The target was a DUF2116 family Zn-ribbon domain-containing protein from Bacteroidota.

Target sequence: MKCLQCEKETFGRSDKKFCSPECRNEYNNERYRREQKAVIDINKTLKKNRMILKRLNPEGKIVVPSEILLKAGFDLEYFTNIYTTKNGREYRFCYDYGYYYDDEKDSYLLVKKFEEDN

Starting nanobody (VHH) sequence, numbered sequentially along the chain: QVQLQESGGGLVQPGGSLRLSCAASGFISGILFQSWVRQAPGEGREWVSFIRPEDGKIYYADSVKGRFTIARDNVKNTLYLLMDSLKSDDTAVYYCAKLVDITTPNGGVYWGQGTQVTVSS

The two are predicted to dock like this:
Amino acid sequence: MKCLQCEKETFGRSDKKFCSPECRNEYNNERYRREQKAVIDINKTLKKNRMILKRLNPEGKIVVPSEILLKAGFDLEYFTNIYTTKNGREYRFCYDYGYYYDDEKDSYLLVKKFEEDN
Amino acid sequence: QVQLQESGGGLVQPGGSLRLSCAASGFISGILFQSWVRQAPGEGREWVSFIRPEDGKIYYADSVKGRFTIARDNVKNTLYLLMDSLKSDDTAVYYCAKLVDITTPNGGVYWGQGTQVTVSS
Repeated sequence: MKCLQCEKETFGRSDKKFCSPECRNEYNNERYRREQKAVIDINKTLKKNRMILKRLNPEGKIVVPSEILLKAGFDLEYFTNIYTTKNGREYRFCYDYGYYYDDEKDSYLLVKKFEEDN
Repeated sequence: QVQLQESGGGLVQPGGSLRLSCAASGFISGILFQSWVRQAPGEGREWVSFIRPEDGKIYYADSVKGRFTIARDNVKNTLYLLMDSLKSDDTAVYYCAKLVDITTPNGGVYWGQGTQVTVSS
């Protein structure tokens, strides 16, 4: 019978699945990563989006043409939450950095989370 | 490491002209956009113009179309902004900004120190 992880021959009882505790641990860790793949991939995208917003917005507020944001690789489908201001603007946030589309200018207003801007 | 330095700002009357320059202290590979960005007093920064080196596409904000001209000199490694018919609303600090692919180790936006443009009668 072959080890499920390394495929080397196992010896002993016919129900032995792994040749060592190390192979069993590696197999279980790889299975866990596969089962969590969707969460991991979404988090990668959210972190990339946040990095893009942060690097475009060094002082906490900037208006950016839509082409700049999108060509930087920003994925509009991924955000963590929506914040609606008192005047009705809906900002989408990737964690602590947000964006708002201004269709008149075809531009995004990028903002940093307000609690640091008191 | 690489630093951007703007120059050519100053005080000018409405209707006047200025030419801004942006020099880089070294080579930056992988530039996606070469840009001018401005910040008026009490406001956030606003993209004014860019050139996309890939194909030479040029963008101007509606507020400056027909008055401003972006250009680059690849020999001098210098980016320019020619500003004509200046208005009081153009008063701002003008920054040179070069965007490199954010997914690379050296990626991000390289910002200059800014140069003040003041349009006042």

All structures and binding effects described here were inferred by computation, and none was measured.

The first mutant carried E54K in CDR2, and its predicted binding was essentially unchanged. Binder E54 had formed a salt bridge with target K71, whereas the lysine found no stable partner. Contacts appeared elsewhere, between binder W47, L99 and V109 and target L56, A72 and R55, respectively. Either the salt bridge contributed little or these contacts made up for it. The starting design remained the current lead.

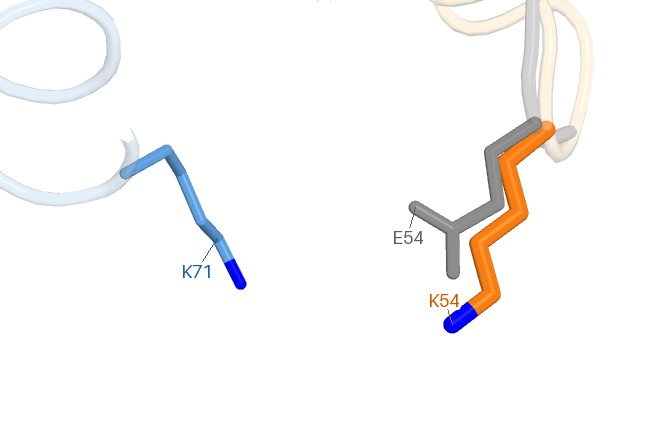
E54K is shown with target K71, with the old side chain in gray, the new one in orange and the target in blue. In every panel, a dashed line is a polar contact in that particular model; the text counts only contacts that most of the models share.

S35V, in CDR1, was predicted to weaken binding greatly. Neither serine nor valine made a lasting contact with the target, so the contacts did not explain the result. A branched, nonpolar side chain may have disturbed the nanobody's own packing beneath its binding surface. The mutation was discarded.

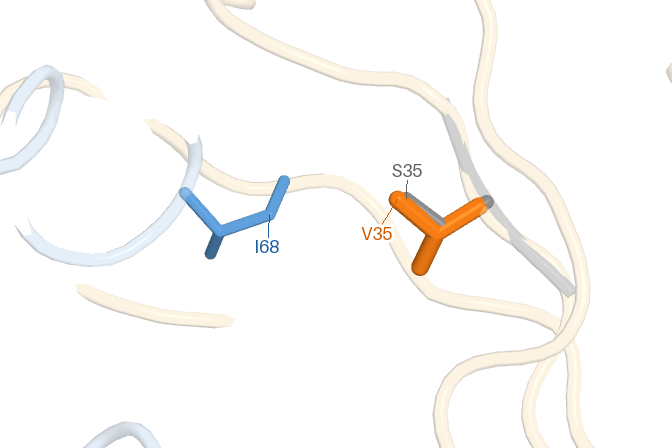
S35V is shown with target I68.

With F33Y, also in CDR1, the modelled interface improved. The phenylalanine had rested against E67, I68 and K71 on a target helix. Tyrosine preserved these contacts and added a hydrogen bond to target E67. The gain probably came from the hydroxyl, which gave the carboxylate a donor while leaving the shape of the ring intact. The F33Y mutant became the current lead.

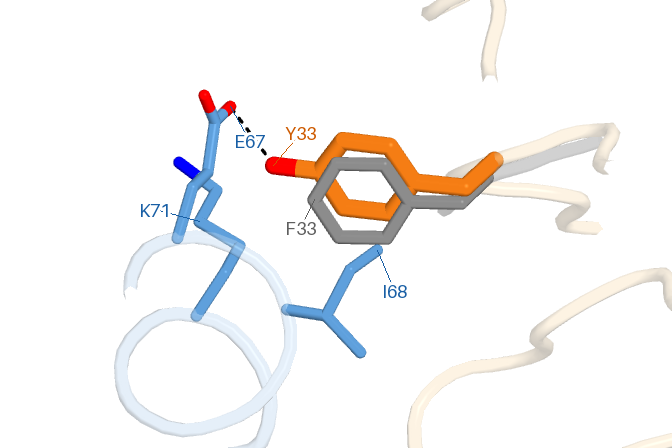
F33Y is shown with target E67, I68 and K71.

The CDR3 mutation I102E was predicted to be tolerated, with no clear gain or loss. In the current lead, the isoleucine lay against target I52 and R55, and its backbone was hydrogen-bonded to R55. Glutamate replaced these interactions with a salt bridge to the same arginine, while binder W47, L99 and V109 picked up target L56, A72 and R55, respectively. The exchange appeared roughly even, and I102 was retained.

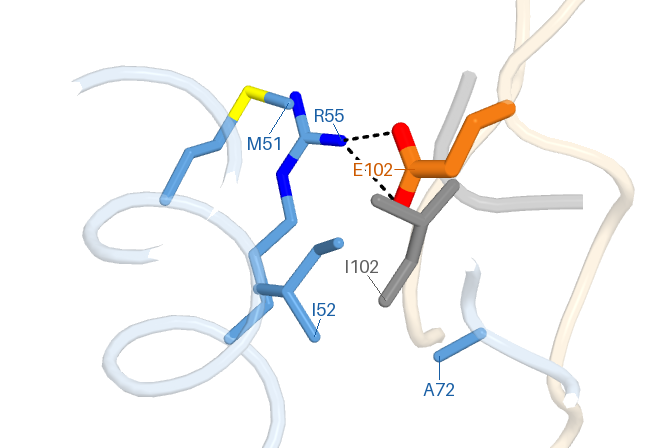
I102E is shown with target M51, I52, R55 and A72.

The F50R mutant, altered in CDR2, ranked far worse than the current lead. Binder F50 had covered target P65, E67 and I68 around the start of a helix. With arginine, no reliable bound arrangement was obtained, so new contacts could not be assigned. Although target E67 offered an opposite charge, the neighboring proline and isoleucine probably called for a flat, nonpolar partner. F50 was kept.

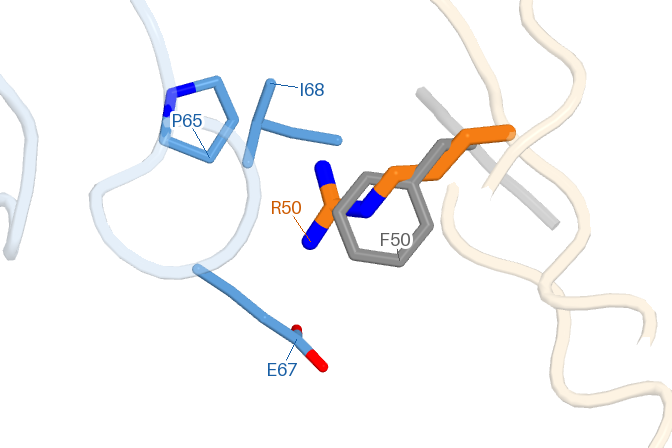
F50R is shown with target P65, E67 and I68.

Predicted binding was weaker with L99F in CDR3. Leucine had contacted target I68, and phenylalanine reached both I68 and A72. The wider contact did not account for the decline, although a rigid ring may have fitted less comfortably against the helix than the smaller leucine. The current lead was unchanged.

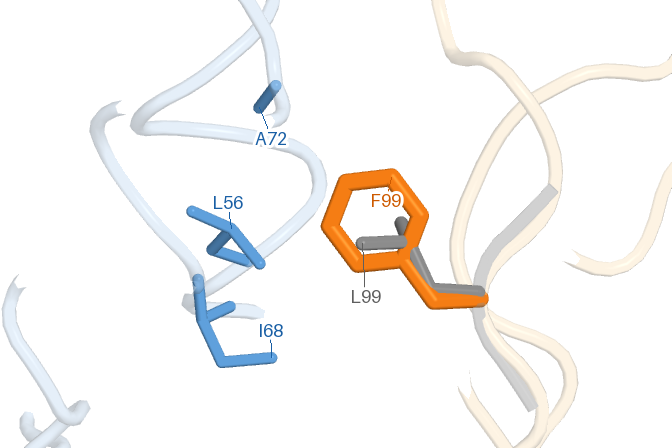
L99F is shown with target L56, I68 and A72.

R52M, in CDR2, was predicted to be damaging. The arginine had formed a salt bridge with target E67, whereas methionine only grazed E67 and K71. Binder Y33 also lost its hydrogen bond and its packing with target E67. This suggested that the arginine both complemented the glutamate's charge and held it where the tyrosine could reach it. R52 was retained.

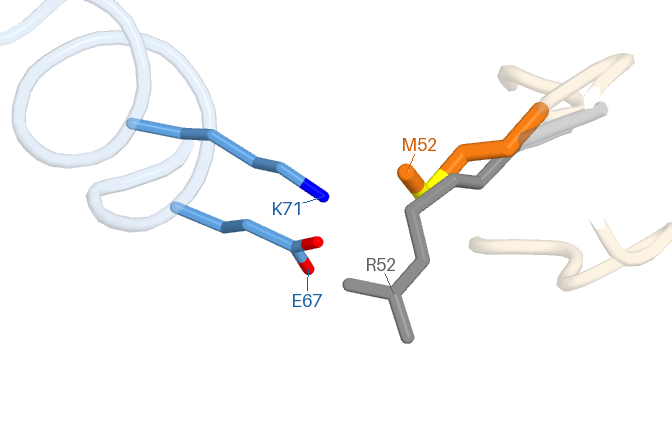
R52M is shown with target E67 and K71.

The modelled interface deteriorated with V109I in CDR3. Valine had made only glancing contact with target R55 and L56. Isoleucine pressed more fully on both, and binder L99 reached target A72, but the hydrogen bond from the backbone of binder I102 to target R55 disappeared. The extra bulk may have shifted the arginine relative to CDR3 at a cost that outweighed the added packing. The mutation was not carried forward.

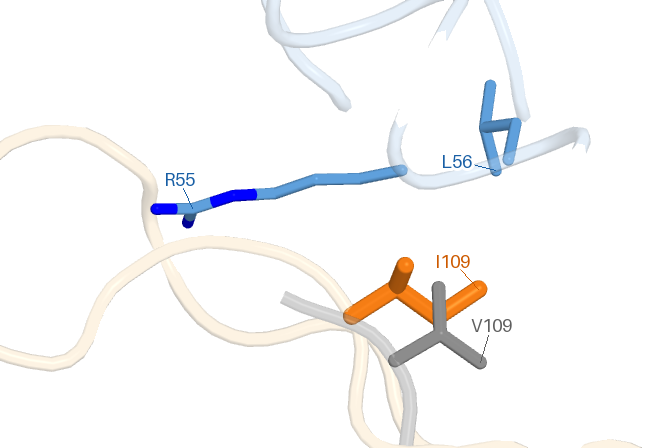
V109I is shown with target R55 and L56.

Y33W was predicted to weaken binding substantially. Tryptophan stayed against target I68 and K71 and extended to L56, but gave up the tyrosine's hydrogen bond and packing with E67. The backbone of binder I102 also lost its bond to target R55. A salt bridge from binder E54 to target K71 did not compensate, nor did contacts of binder L99 with target A72 and binder V109 with target R55. The larger ring apparently could not engage E67 as tyrosine had, and Y33 was kept.

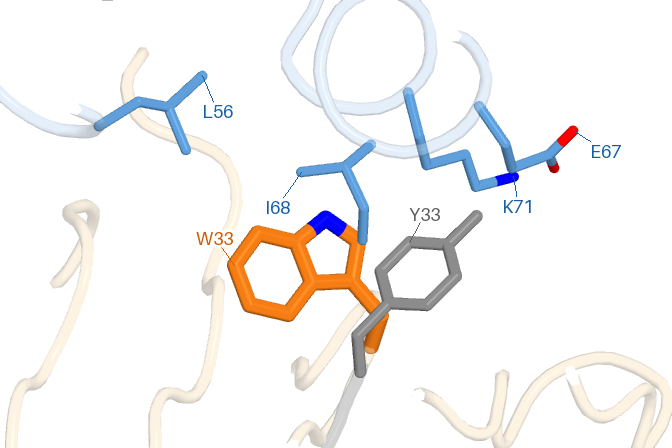
Y33W is shown with target L56, E67, I68 and K71.

The Y33E mutant ranked worse than the current lead. Glutamate still lay along target E67, I68 and K71, but it put a negative charge beside E67, where tyrosine had donated a hydrogen bond. Binder L99 gained contact with target K71 and A72, while the backbone bond from binder I102 to target R55 was lost. Charge repulsion and removal of the ring were plausible causes, and the mutant was set aside.

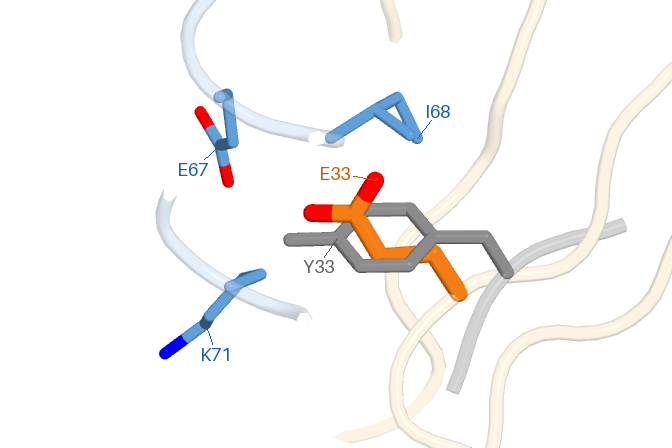
Y33E is shown with target E67, I68 and K71.

With Y33V, predicted binding was weaker. The short side chain touched target I68 and K71 but no longer reached E67. Around target K71, binder L32 and L99 gained contacts and binder E54 formed a salt bridge. Farther away, the main-chain hydrogen bonds from binder R45 and W47 to target K61 and V63 were lost, as was the bond from the binder I102 backbone to target R55. These changes suggested that the nanobody had shifted toward the helix at the expense of its pairing with the target strand. Tyrosine stayed in place.

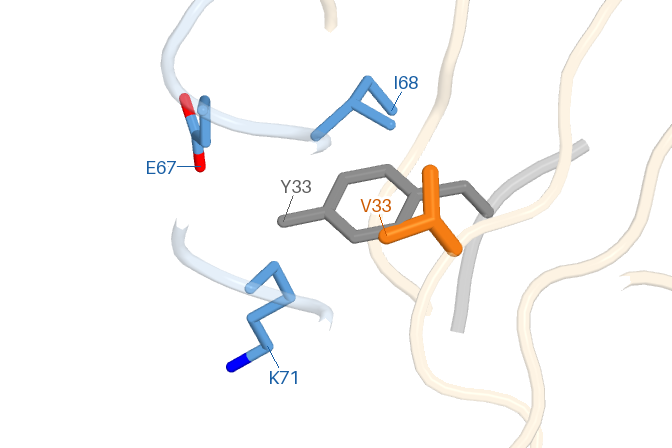
Y33V is shown with target E67, I68 and K71.

V109E was predicted to be severely damaging. Valine had sat lightly against target R55 and L56, and the mutant could not be placed on the target with confidence. Any explanation was therefore tentative, but together with V109I the result suggested a confined, nonpolar site that suited neither extra bulk nor a carboxylate, despite the nearby arginine. V109 was retained.

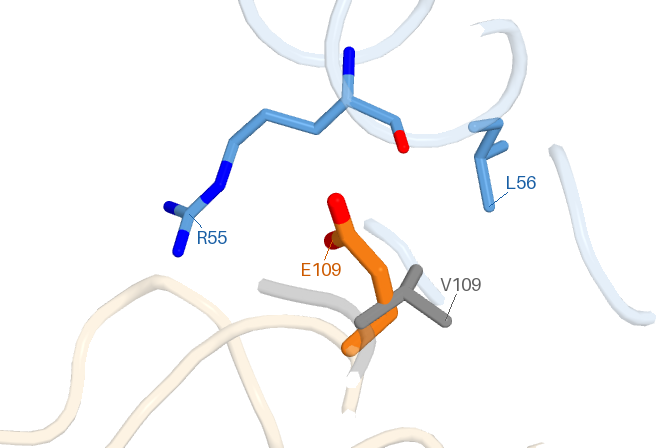
V109E is shown with target R55 and L56.

The neighboring CDR3 mutation G108E was predicted to strengthen binding. Glycine had only brushed target R55, and the glutamate itself made no persistent target contact. Around it, however, the backbones of binder T104 and P105 gained hydrogen bonds to target R55, and binder V109 settled against that arginine as binder I102 ceased to lean on it. The benefit therefore seemed indirect: replacing a flexible glycine may have favored a loop shape that presented backbone carbonyls to the arginine. F33Y/G108E became the current lead.

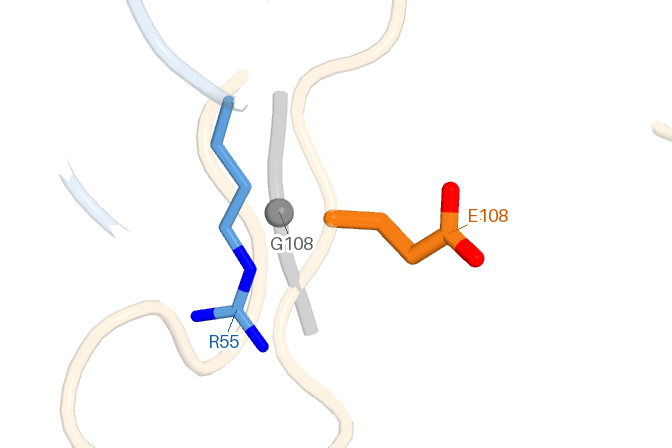
G108E is shown with target R55.

Y33E was then introduced into this new background, where it ranked far worse. The tyrosine had maintained its hydrogen bond to target E67 and its contacts with E67, I68 and K71, whereas the mutant yielded no dependable model of the complex. The result was again consistent with a penalty for replacing the ring with an acid beside target E67. F33Y/G108E remained the current lead.

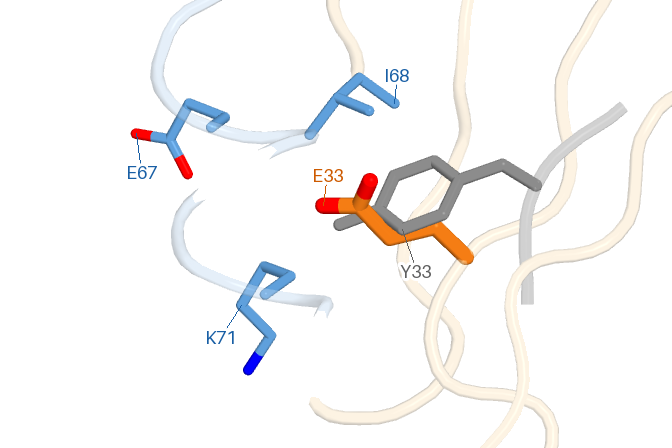
Y33E is shown in close-up with target E67, I68 and K71.

I102L left predicted binding about the same. In the current lead, the isoleucine's packing was limited to target A72. Leucine contacted target I52, R55, L56 and A72, and its backbone formed a hydrogen bond to R55. These additional interactions brought no clear advantage, for reasons the contacts did not reveal, and the mutation was not adopted.

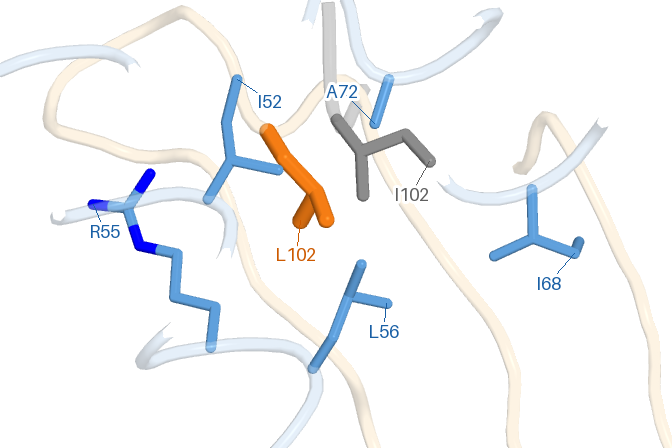
I102L is shown with target I52, R55, L56, I68 and A72.

The modelled interface deteriorated with I102R. Arginine lost the isoleucine's contact with target A72 and found no stable replacement. Binder L99 moved from target I68 to A72, binder V109 reached target L56, and binder W111 formed a hydrogen bond to the backbone of target R55. Binder K57 no longer rested against target E67, and binder R52 was no longer close to target K71. Because glutamate and leucine had been tolerated here, a long, positive side chain may have been a poor match for the basic surface around target R55. I102 was kept.

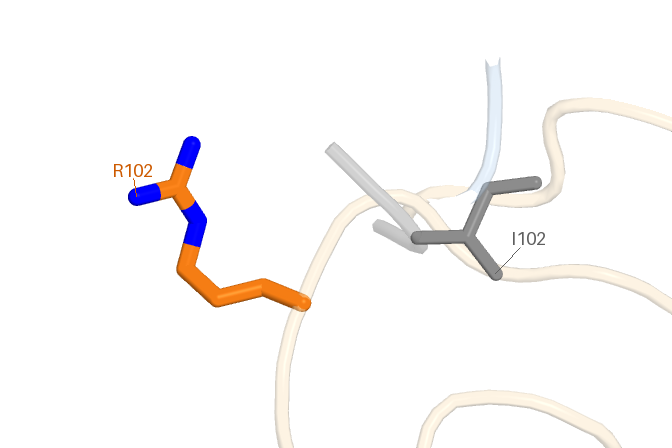
I102R is shown with the old binder laid onto the new pose, with no target residue close enough to be drawn.

T103G, in CDR3, was predicted to be advantageous. Threonine had made marginal contact with target K48, K71 and A72, and glycine lay just within reach of target K48, M51, I52, R55 and A72. Binder W47 gained contact with target L56, while binder Y33 lost contact with target K71. These small changes offered no clear explanation, although removing a branched side chain may have let the loop settle more easily along the helix bearing R55. The mutation was carried forward.

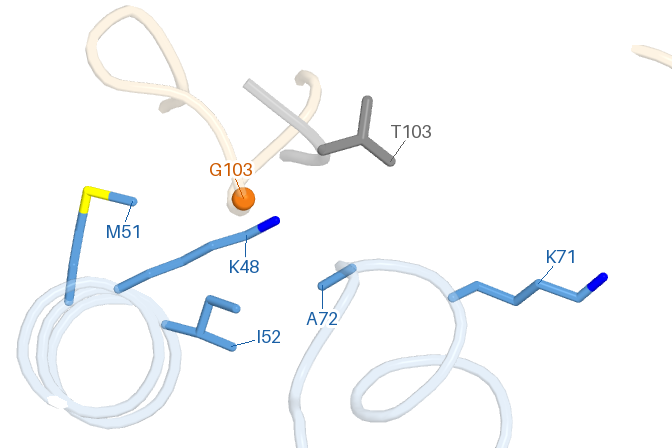
T103G is shown with target K48, M51, I52, K71 and A72.

The best design overall was F33Y/G108E/T103G, which ranked far better than the starting nanobody and had a confidently predicted interface.

Final sequence: QVQLQESGGGLVQPGGSLRLSCAASGFISGILYQSWVRQAPGEGREWVSFIRPEDGKIYYADSVKGRFTIARDNVKNTLYLLMDSLKSDDTAVYYCAKLVDIGTPNGEVYWGQGTQVTVSS

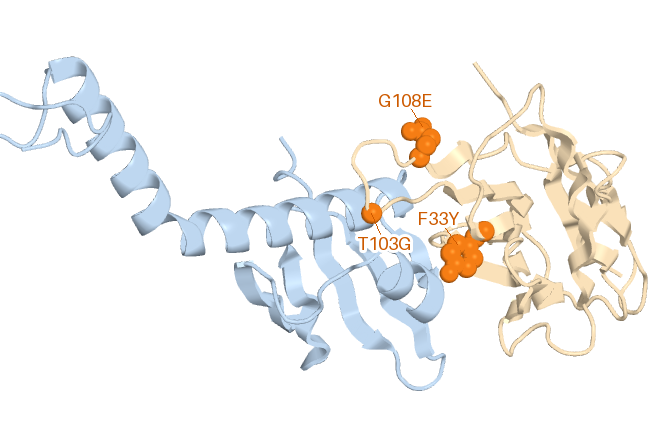
The whole final complex is shown with the target in pale blue, the binder in pale orange and the side chains that differ from the start as orange spheres.

Taken together, the predictions favored a binder that surrounded target E67 with hydrogen-bond donors and positive charge while covering nearby P65 and I68 with nonpolar surface. In the binder, this meant tyrosine at position 33, arginine at 52, phenylalanine at 50 and leucine at 99, accompanied by a salt bridge from K57 and packing from Y59. The framework engaged the target segment from P58 to P65, where binder R45 and W47 paired with the backbone of target K61 and V63, binder Q39 and R45 met target E59, and binder W111 covered target P58 and I62. These framework positions were never mutated, so their importance was inferred from contacts alone.

At target R55, the predictions favored a CDR3 that offered backbone hydrogen bonds from positions 102, 104, 105 and 107. Glycine at 103 and glutamate at 108 probably helped through loop shape, valine was the best residue tried at 109, and position 102 accepted isoleucine, leucine or glutamate. The binder changes they disfavored were tryptophan, valine or glutamate at 33, valine at 35, arginine at 50 or 102, loss of the charge at 52, extra bulk at 99 or 109, and an acid at 109. Neither additional contacts nor an opposite charge near a target residue was enough by itself to strengthen predicted binding.